Nanobody designs against a Uma2 family endonuclease

The target is a Uma2 family endonuclease from a Gemmatimonadaceae bacterium.

Target sequence: MAMPAPTTWTRDHVLDLMEHSPTHWPRYELVDGELLVTPAPRLAHQHAHSVLLGLIIGYVNAHRIGLAMSAPGDISLDGKSLLQPDIFVVPWISGRRPRDWEDVKSLLLVVEVLSPSTRQLDRGLRKRFYQRHGVPEFWTVDLDSQIVERSRPVDRSPEVVRDEILWQPEASIPALRIDLRALFLEVLGPDSPDSAQ

Starting nanobody, numbered sequentially rather than by an antibody scheme: QVQLVESGGGLVQAGASLRLSCAASGSISTYTLIIMGWYRQAPGKQRELVAAIISRSGSTNYADSVKGRFTISRDRAKNMVYLQMNSLKPEDTAVYYCNFLMWNEFQVGDSWGQGTQVTVSS

The two are predicted to dock like this:
């Protein structure tokens, strides 16, 4: 085993940072003792986020799958981490919604909308965390490359999707179909660059 | 661009003390939040965090191997971070690097110094 023992930040350290932040940004996450700091998103990021969230909420509600939400939230999965995914779906527990964040023990889907400022190390940490904790679907939406990378717990490398992505959390219901070409066209426009600042 | 310069390293006997200093210069005022830290790397080993301090609050984080012996402190006005190293042991021998992780609402910066050698002889 070649995993380094991380010099660990704790939830209390992250809470201290949050208390001293003047706004809701940057976003702080704690993954395997590593502090991740994400700056405020650009307009294209927020537009893609809003479109995807709406589609996922509509599907989840129509089929009574669970709760589709966006950050902020107190997502831990291991009692030590603090994650703030852009979009996530919480399953119901025995047909009932969780009462509070402490009851959120699993996620059905996590979607991250990437910006040019997103660090490659942070991408890997989040992917490995969600895969290790058995999240069936982890998506990263790359606006620069106009692709979605899909990772499942057993995947050694992500599946790259360009035109359409299907999400079917239960075999007995129809899949949610998301037209990625239409998404990217709407949020980026024809031939419009998504500039990093 | 923020530049970091470490000083205060050297060769000392086991049990001795050293104080490392790190000065930041450049466009540091662009950022509103800073974590100032000291890392070390011994030959053939991975770089590891020794101590860090959240500049605004003064909250600290120490590696277990240095707790009680090392103290991190900062001077916010001068953009300086210090590492007081007491009761030095041969296993503390390493190159010590200063790091500032800096951010505001819109951007994150991560700057490293060039390092200063600390050698502790038995």
């Amino acid at each position: 085993m070649a995993m380094p023992a991380p010099t660990t930040w704790t939830r209390d350290h992250v809470l201290d940072l949050m208390e001293h932040s003047p706004t809701h940004w940057p976003r702080y996450e704690l993954v395997d003792g590593e502090l991740l700091v994400t700056p405020a998103p650009r307009l294209a990021h927020q537009h893609a986020h809003s479109v995807l969230l709406g589609l996922i909420i509509g599907y989840v509600n129509a089929h009574r799958i669970g709760l589709a939400m966006s950050a902020p939230g107190d997502i831990s999965l291991d009692g030590k981490s603090l994650l703030q995914p852009d979009i996530f779906v919480v399953p119901w527990i025995s047909g009932r919604r969780p009462r509070d964040w402490e009851d959120v023990k699993s996620l059905l889907l996590v979607v991250e909308v990437l910006s040019p400022s997103t660090r490659q190390l942070d991408r890997g940490l989040r992917k490995r965390f969600y895969q290790r904790h058995g999240v069936p679907e982890f998506w990263t939406v790359d606006l620069d490359s106009q692709i979605v990378e899909r990772s499942r717990p057993v995947d050694r490398s992500p599946e790259v999707v360009r035109d359409e992505i299907l999400w079917q959390p239960e075999a007995s219901i129809p899949a949610l179909r998301i037209d990625l070409r239409a998404l990217f066209l709407e949020v980026l426009g024809p031939d419009s660059p998504d500039s990093a600042q | 661009q923020v530049q970091l310069v470490e000083s205060g390293g050297g060769l000392v006997q086991a049990g001795a003390s050293l104080r490392l200093s790190c000065a930041a210069s450049g466009s540091i005022s662009t950022y509103t939040l800073i974590i100032m830290g000291w890392y070390r790397q011994a030959p053939g080993k991975q770089r590891e965090l020794v101590a860090a301090i959240i500049s605004r609050s003064g909250s600290t984080n120490y590696a277990d191997s240095v707790k009680g012996r090392f103290t991190i402190s900062r001077d916010r006005a001068k953009n300086m971070v210090y590492l007081q190293m007491n009761s030095l042991k041969p296993e503390d021998t390493a190159v010590y690097y200063c790091n500032f992780l800096m951010w505001n609402e819109f951007q994150v910066g991560d700057s490293w110094g060039q390092g200063t050698q600390v050698t502790v002889s038995s």

All structures and binding outcomes here are computed predictions, and none comes from an assay.

Design 1. Substituting S to N at position 57 and W to F at position 103 is expected to reduce affinity sharply from the start. In the starting binder, S57 in CDR2 hydrogen-bonds to target D16, while W103 in CDR3 lies against target L17, P26, Y28 and V37 and hydrogen-bonds to Y28. The variant has no reliable pose. Phenylalanine is smaller and lacks the indole NH, which may matter, but either substitution could be responsible.

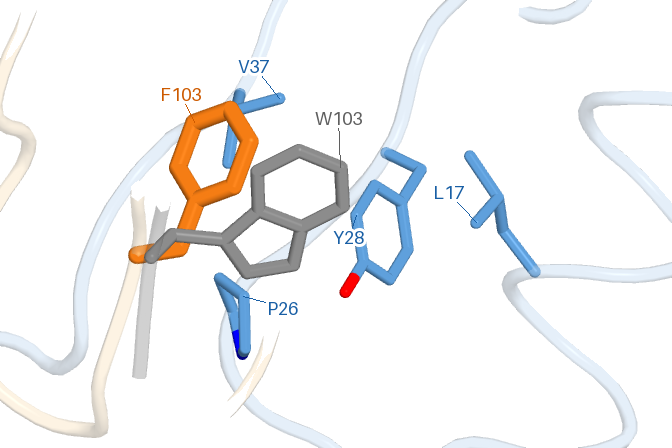
W to F at position 103 beside target L17, P26, Y28 and V37, with the old side chain gray, the new one orange and target residues blue. Throughout, dashed lines are the polar contacts of just the one model drawn; only those that persist from model to model count as bonds in the text.

Design 2. With S to Y at position 59 and W to R at position 103, the modelled interaction gets much weaker. Binder S59 in CDR2 only grazes target H13 and D16, and no dependable pose shows where tyrosine would go. Arginine plausibly suits the largely nonpolar surroundings of binder W103 poorly.

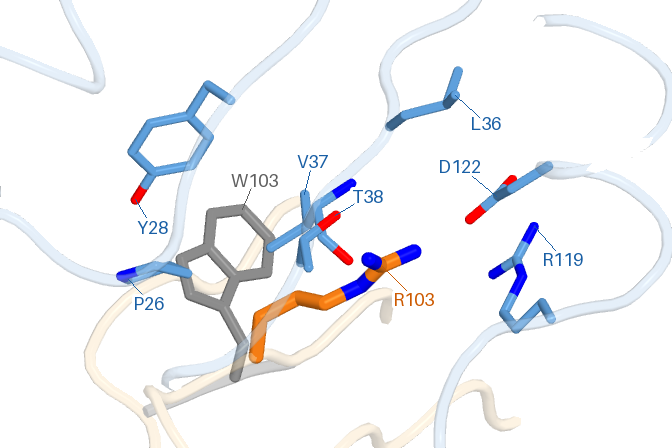
W to R at position 103, overlaid on the earlier pose near target P26, Y28, V37 and R119.

Design 3. N to D at position 61 with W to L at position 103 is expected to give a far weaker binder. Binder N61 in CDR2 hydrogen-bonds to the backbone of target T8 and rests against W9 and H13. Aspartate cannot donate a side-chain hydrogen bond, and leucine lacks tryptophan's broad face. Either loss could explain the uncertain pose, and the starting design remains the current lead.

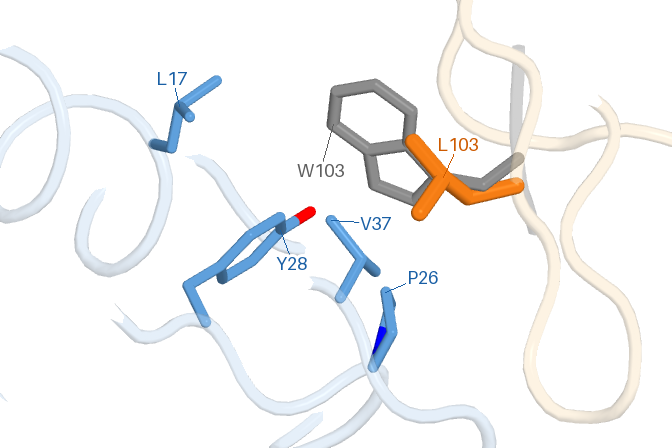
W to L at position 103 beside target L17, P26, Y28 and V37.

Design 4. S to L at position 59 and N to F at position 61 leave predicted affinity about the same. The binder sits differently, with its L59 against target H20 and its F61 against target W9, D16 and L17. New packing may offset the lost hydrogen bond to target T8. Neither substitution is kept.

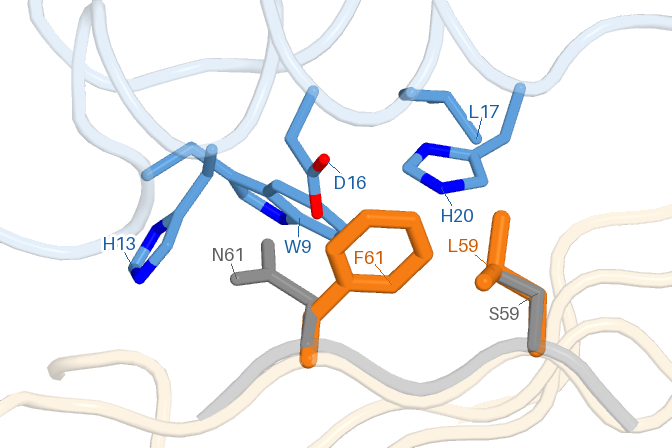
N to F at position 61 and S to L at position 59, with the old binder overlaid on the new pose near target W9, H13, D16, L17 and H20.

Design 5. The pair S to T at position 59 and Q to E at position 107 is expected to enhance affinity. Where serine made only glancing contact, binder T59 hydrogen-bonds to D16 on the target's helix. Binder position 107 in CDR3 just brushes target P39 both before and after. The new bond is the likelier explanation, perhaps because threonine's branching steadies its hydroxyl, though neither substitution is tested alone. This becomes the current lead.

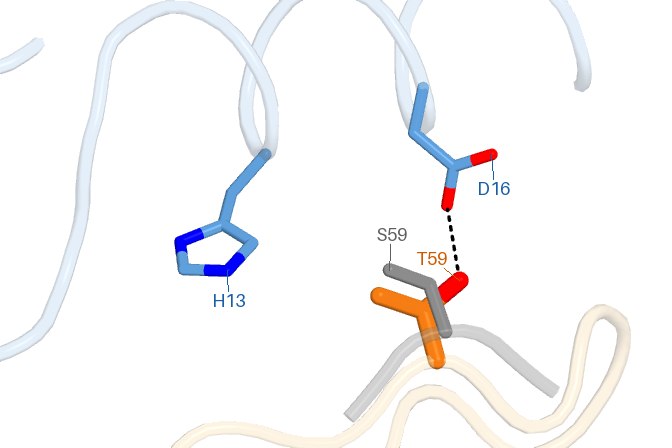
S to T at position 59 beside target H13 and D16.

Design 6. L to Y at position 33 and N to G at position 61 make the modelled interaction much weaker. In the current lead, L33 in CDR1 skims target H20, S21 and Y28, while N61 hydrogen-bonds to target T8 and its backbone and packs against T8, W9 and H13. The variant cannot be placed with confidence. Glycine removes the side chain behind those contacts, and tyrosine's bulk may add to the cost.

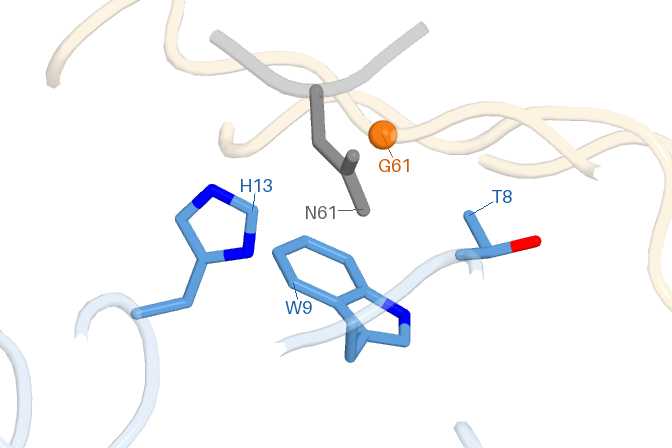
N to G at position 61 beside target T8, W9 and H13.

Design 7. Changing L to I at position 101 and E to P at position 105, both in CDR3, is expected to reduce affinity greatly. Binder L101 has no persistent target contact, but E105 makes a backbone-to-backbone hydrogen bond with target A40. Proline has no backbone NH and restricts loop shape, so it may disrupt that pairing, although no trustworthy pose is available to show this.

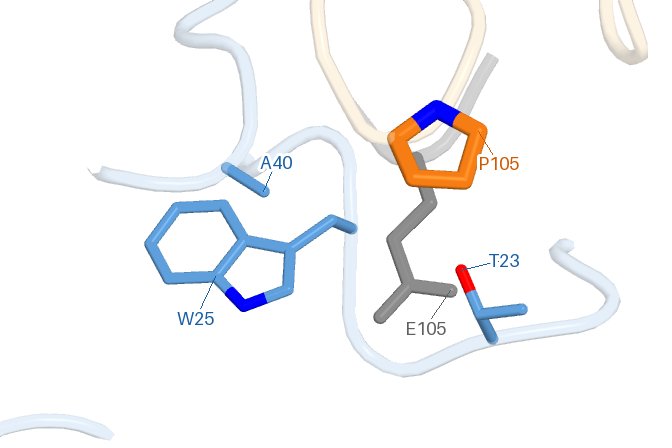
E to P at position 105 beside target T23, W25 and A40.

Design 8. A weaker binder is expected from I to G at position 35 with N to T at position 61. Binder I35 in CDR1 covers target W9 and L17, whereas glycine makes no lasting contact. Binder T61 keeps only target H13, losing the hydrogen bonds to T8. As the pose shifts, binder W103 leaves target Y28 and V37 and gains W25, binder I34 meets target Y28, and binder F106 reaches target P41. These gains apparently do not repay the losses.

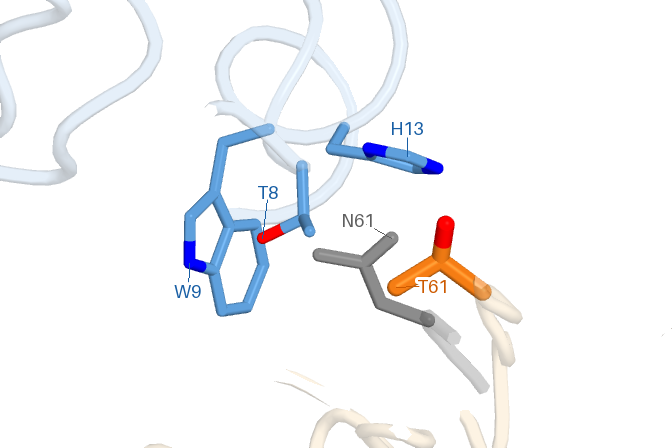
N to T at position 61 beside target T8, W9 and H13.

Design 9. The modelled interaction gets far weaker with V to K at position 108 and D to S at position 110. In CDR3, V108 packs against target V37 and P39, while D110 hardly reaches target L121. No credible pose emerges. Placing charged lysine on that nonpolar patch seems the more probable cause, though the serine may contribute.

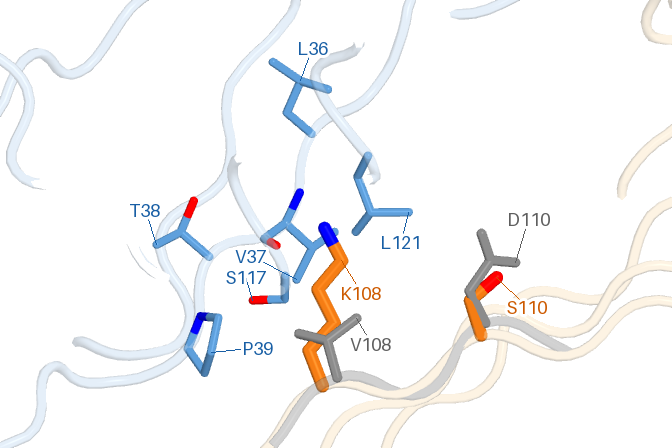
V to K at position 108 and D to S at position 110, overlaid on the earlier pose near target V37, P39, S117 and L121.

Design 10. E to L at position 105 and F to L at position 106 are expected to produce a much weaker binder. Both CDR3 residues meet target A40 in the current lead, E105 through its backbone and F106 by packing. Leucine could in principle preserve both kinds of contact, so the old contacts do not readily explain why the pose becomes unreliable.

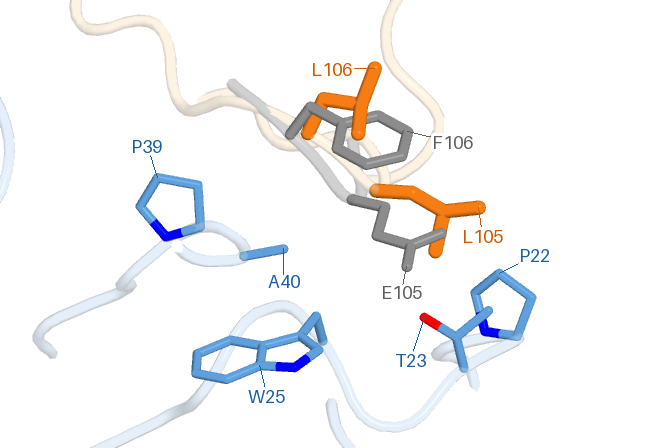
E to L at position 105 and F to L at position 106, overlaid on the earlier pose near target T23, W25, P39 and A40.

Design 11. Substituting N to L at position 61 and V to I at position 108 is expected to enhance affinity greatly. Binder L61 gives up the hydrogen bonds to target T8 and packs against T7, W9 and H13. Binder I108 retains target V37 and P39 and adds T38. The pose shifts, bringing binder I34 onto target Y28 and binder I54 onto target D16. Binder W103 gains target W25 but loses V37 and Y28, including its hydrogen bond. Better nonpolar fit at one or both substituted sites plausibly outweighs the lost bonds. This design replaces design 5 as the current lead.

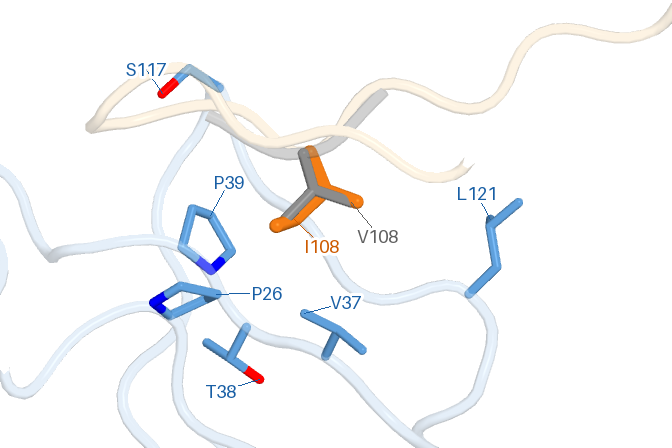
V to I at position 108 beside target P26, V37, T38 and P39.

Design 12. With L to R at position 33 and I to V at position 108, the modelled interaction gets much weaker. Binder L33 had no stable contact, whereas R33 hydrogen-bonds to target Y28 and the backbone of H20. Binder V108 loses target T38. In the shifted pose, binder W103 recovers target Y28 and V37, but binder I34, I35 and I54 lose target Y28, L17 and D16, respectively. The lost packing may cost more than the new hydrogen bonds return.

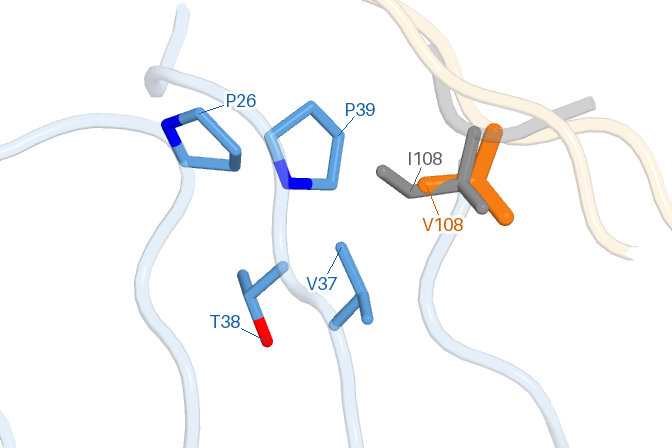
I to V at position 108 beside target P26, V37, T38 and P39.

Design 13. I to M at position 34 with F to N at position 106 is expected to reduce affinity substantially. Binder M34 in CDR1 keeps target Y28 and adds P26. Binder F106 had lain across target A40, P41 and R42, whereas N106 touches R42 and hydrogen-bonds to the A40 backbone. Binder E105 meanwhile loses its own backbone bond to A40. The new polar contact seems a poor exchange for that bond and the aromatic packing.

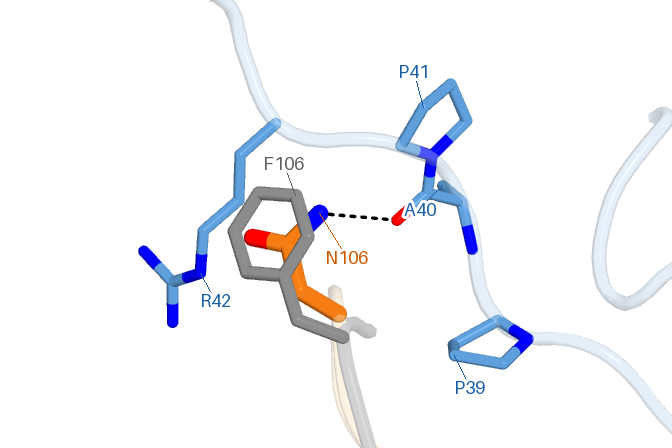
F to N at position 106 beside target P39, A40, P41 and R42.

Design 14. A far weaker binder is expected from L to T at position 61 and W to Y at position 103. In the current lead, L61 covers target T7, W9 and H13, and W103 covers target W25, P26 and P39. Both replacements are smaller and more polar, which may explain why no convincing pose is found.

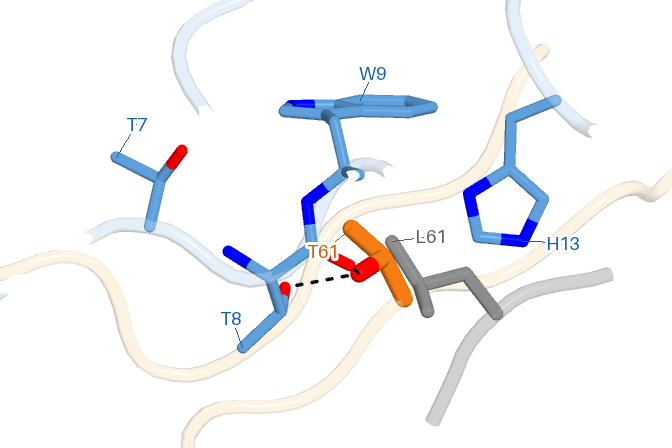
L to T at position 61 beside target T7, T8, W9 and H13.

Design 15. L to A at position 101 and E to K at position 107 make the modelled interaction far weaker, and the pose uncertain. Binder L101 and E107 only skirt target V37 and P39, respectively, so direct contacts explain little. Lost support for CDR3 or the reversal of charge might be involved.

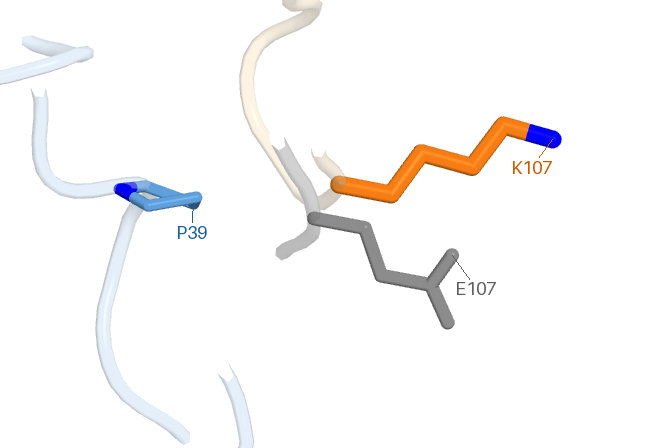
E to K at position 107 beside target P39.

Design 16. L to R at position 33 together with L to R at position 101 is expected to give a stronger binder. Both leucines had little or no target contact. Binder R33 now hydrogen-bonds to the backbone of target L17 and E19, and binder R101 to the backbone of target L35, despite the nearby positive charge of target R119. With a shift in pose, binder I54 gains target W9, and binder W103 meets target L17 and hydrogen-bonds to Y28 again. Binder I34 loses target Y28, and binder R56 and S57 lose target H20. The arginines may help by reaching exposed backbone carbonyls, but R33 also appears in design 12, so any benefit from it seems to depend on context. Both substitutions are kept.

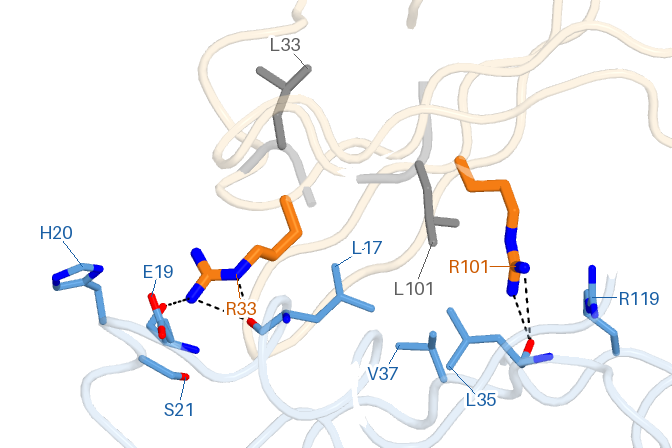
L to R at positions 33 and 101 beside target L17, E19, H20, S21, L35, V37 and R119.

Design 16 is the best overall, with a confidently modelled interface, and is expected to be a much stronger binder than the start. It carries R33, T59, L61, R101, E107 and I108.

Final sequence: QVQLVESGGGLVQAGASLRLSCAASGSISTYTRIIMGWYRQAPGKQRELVAAIISRSGTTLYADSVKGRFTISRDRAKNMVYLQMNSLKPEDTAVYYCNFRMWNEFEIGDSWGQGTQVTVSS

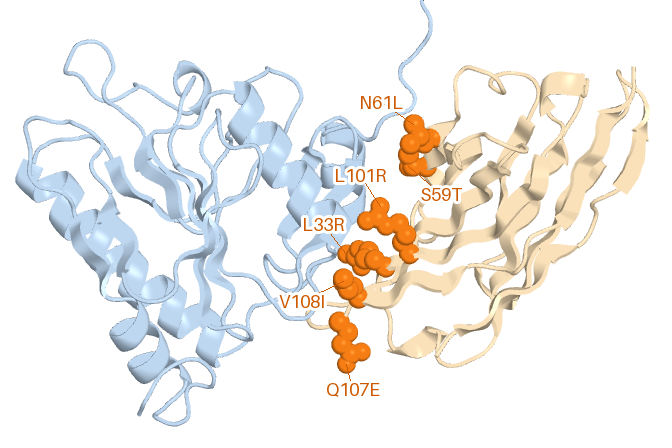
The final complex, with the target pale blue, the binder pale orange and side chains that differ from the start shown as orange spheres.

The predictions favor nonpolar packing supported by well-placed hydrogen bonds, although paired substitutions leave individual contributions uncertain. Around target W9 and L17, they favor I35, A52 and I54 on the binder, with L61 covering target T7 to W9. The small hydroxyl side chains of binder S57 and T59 suit target D16.

In CDR3, the predictions favor W103 against target L17, P26, Y28 and V37, since every design that replaces it fares far worse. They also favor I108 on target V37 and P39, F106 on target A40, and E105 against target T23 and W25 with its backbone bond to A40 intact. Binder R33 and R101 are favored as a pair, in a design that keeps I108.

The substitutions to avoid, judging from the pairs predicted to weaken binding, include glycine at binder position 35, glycine or threonine at 61, proline at 105, a non-aromatic residue at 106, and lysine at 107 or 108. Against this target, an added hydrogen bond does not reliably improve predicted affinity when packing is lost along with it.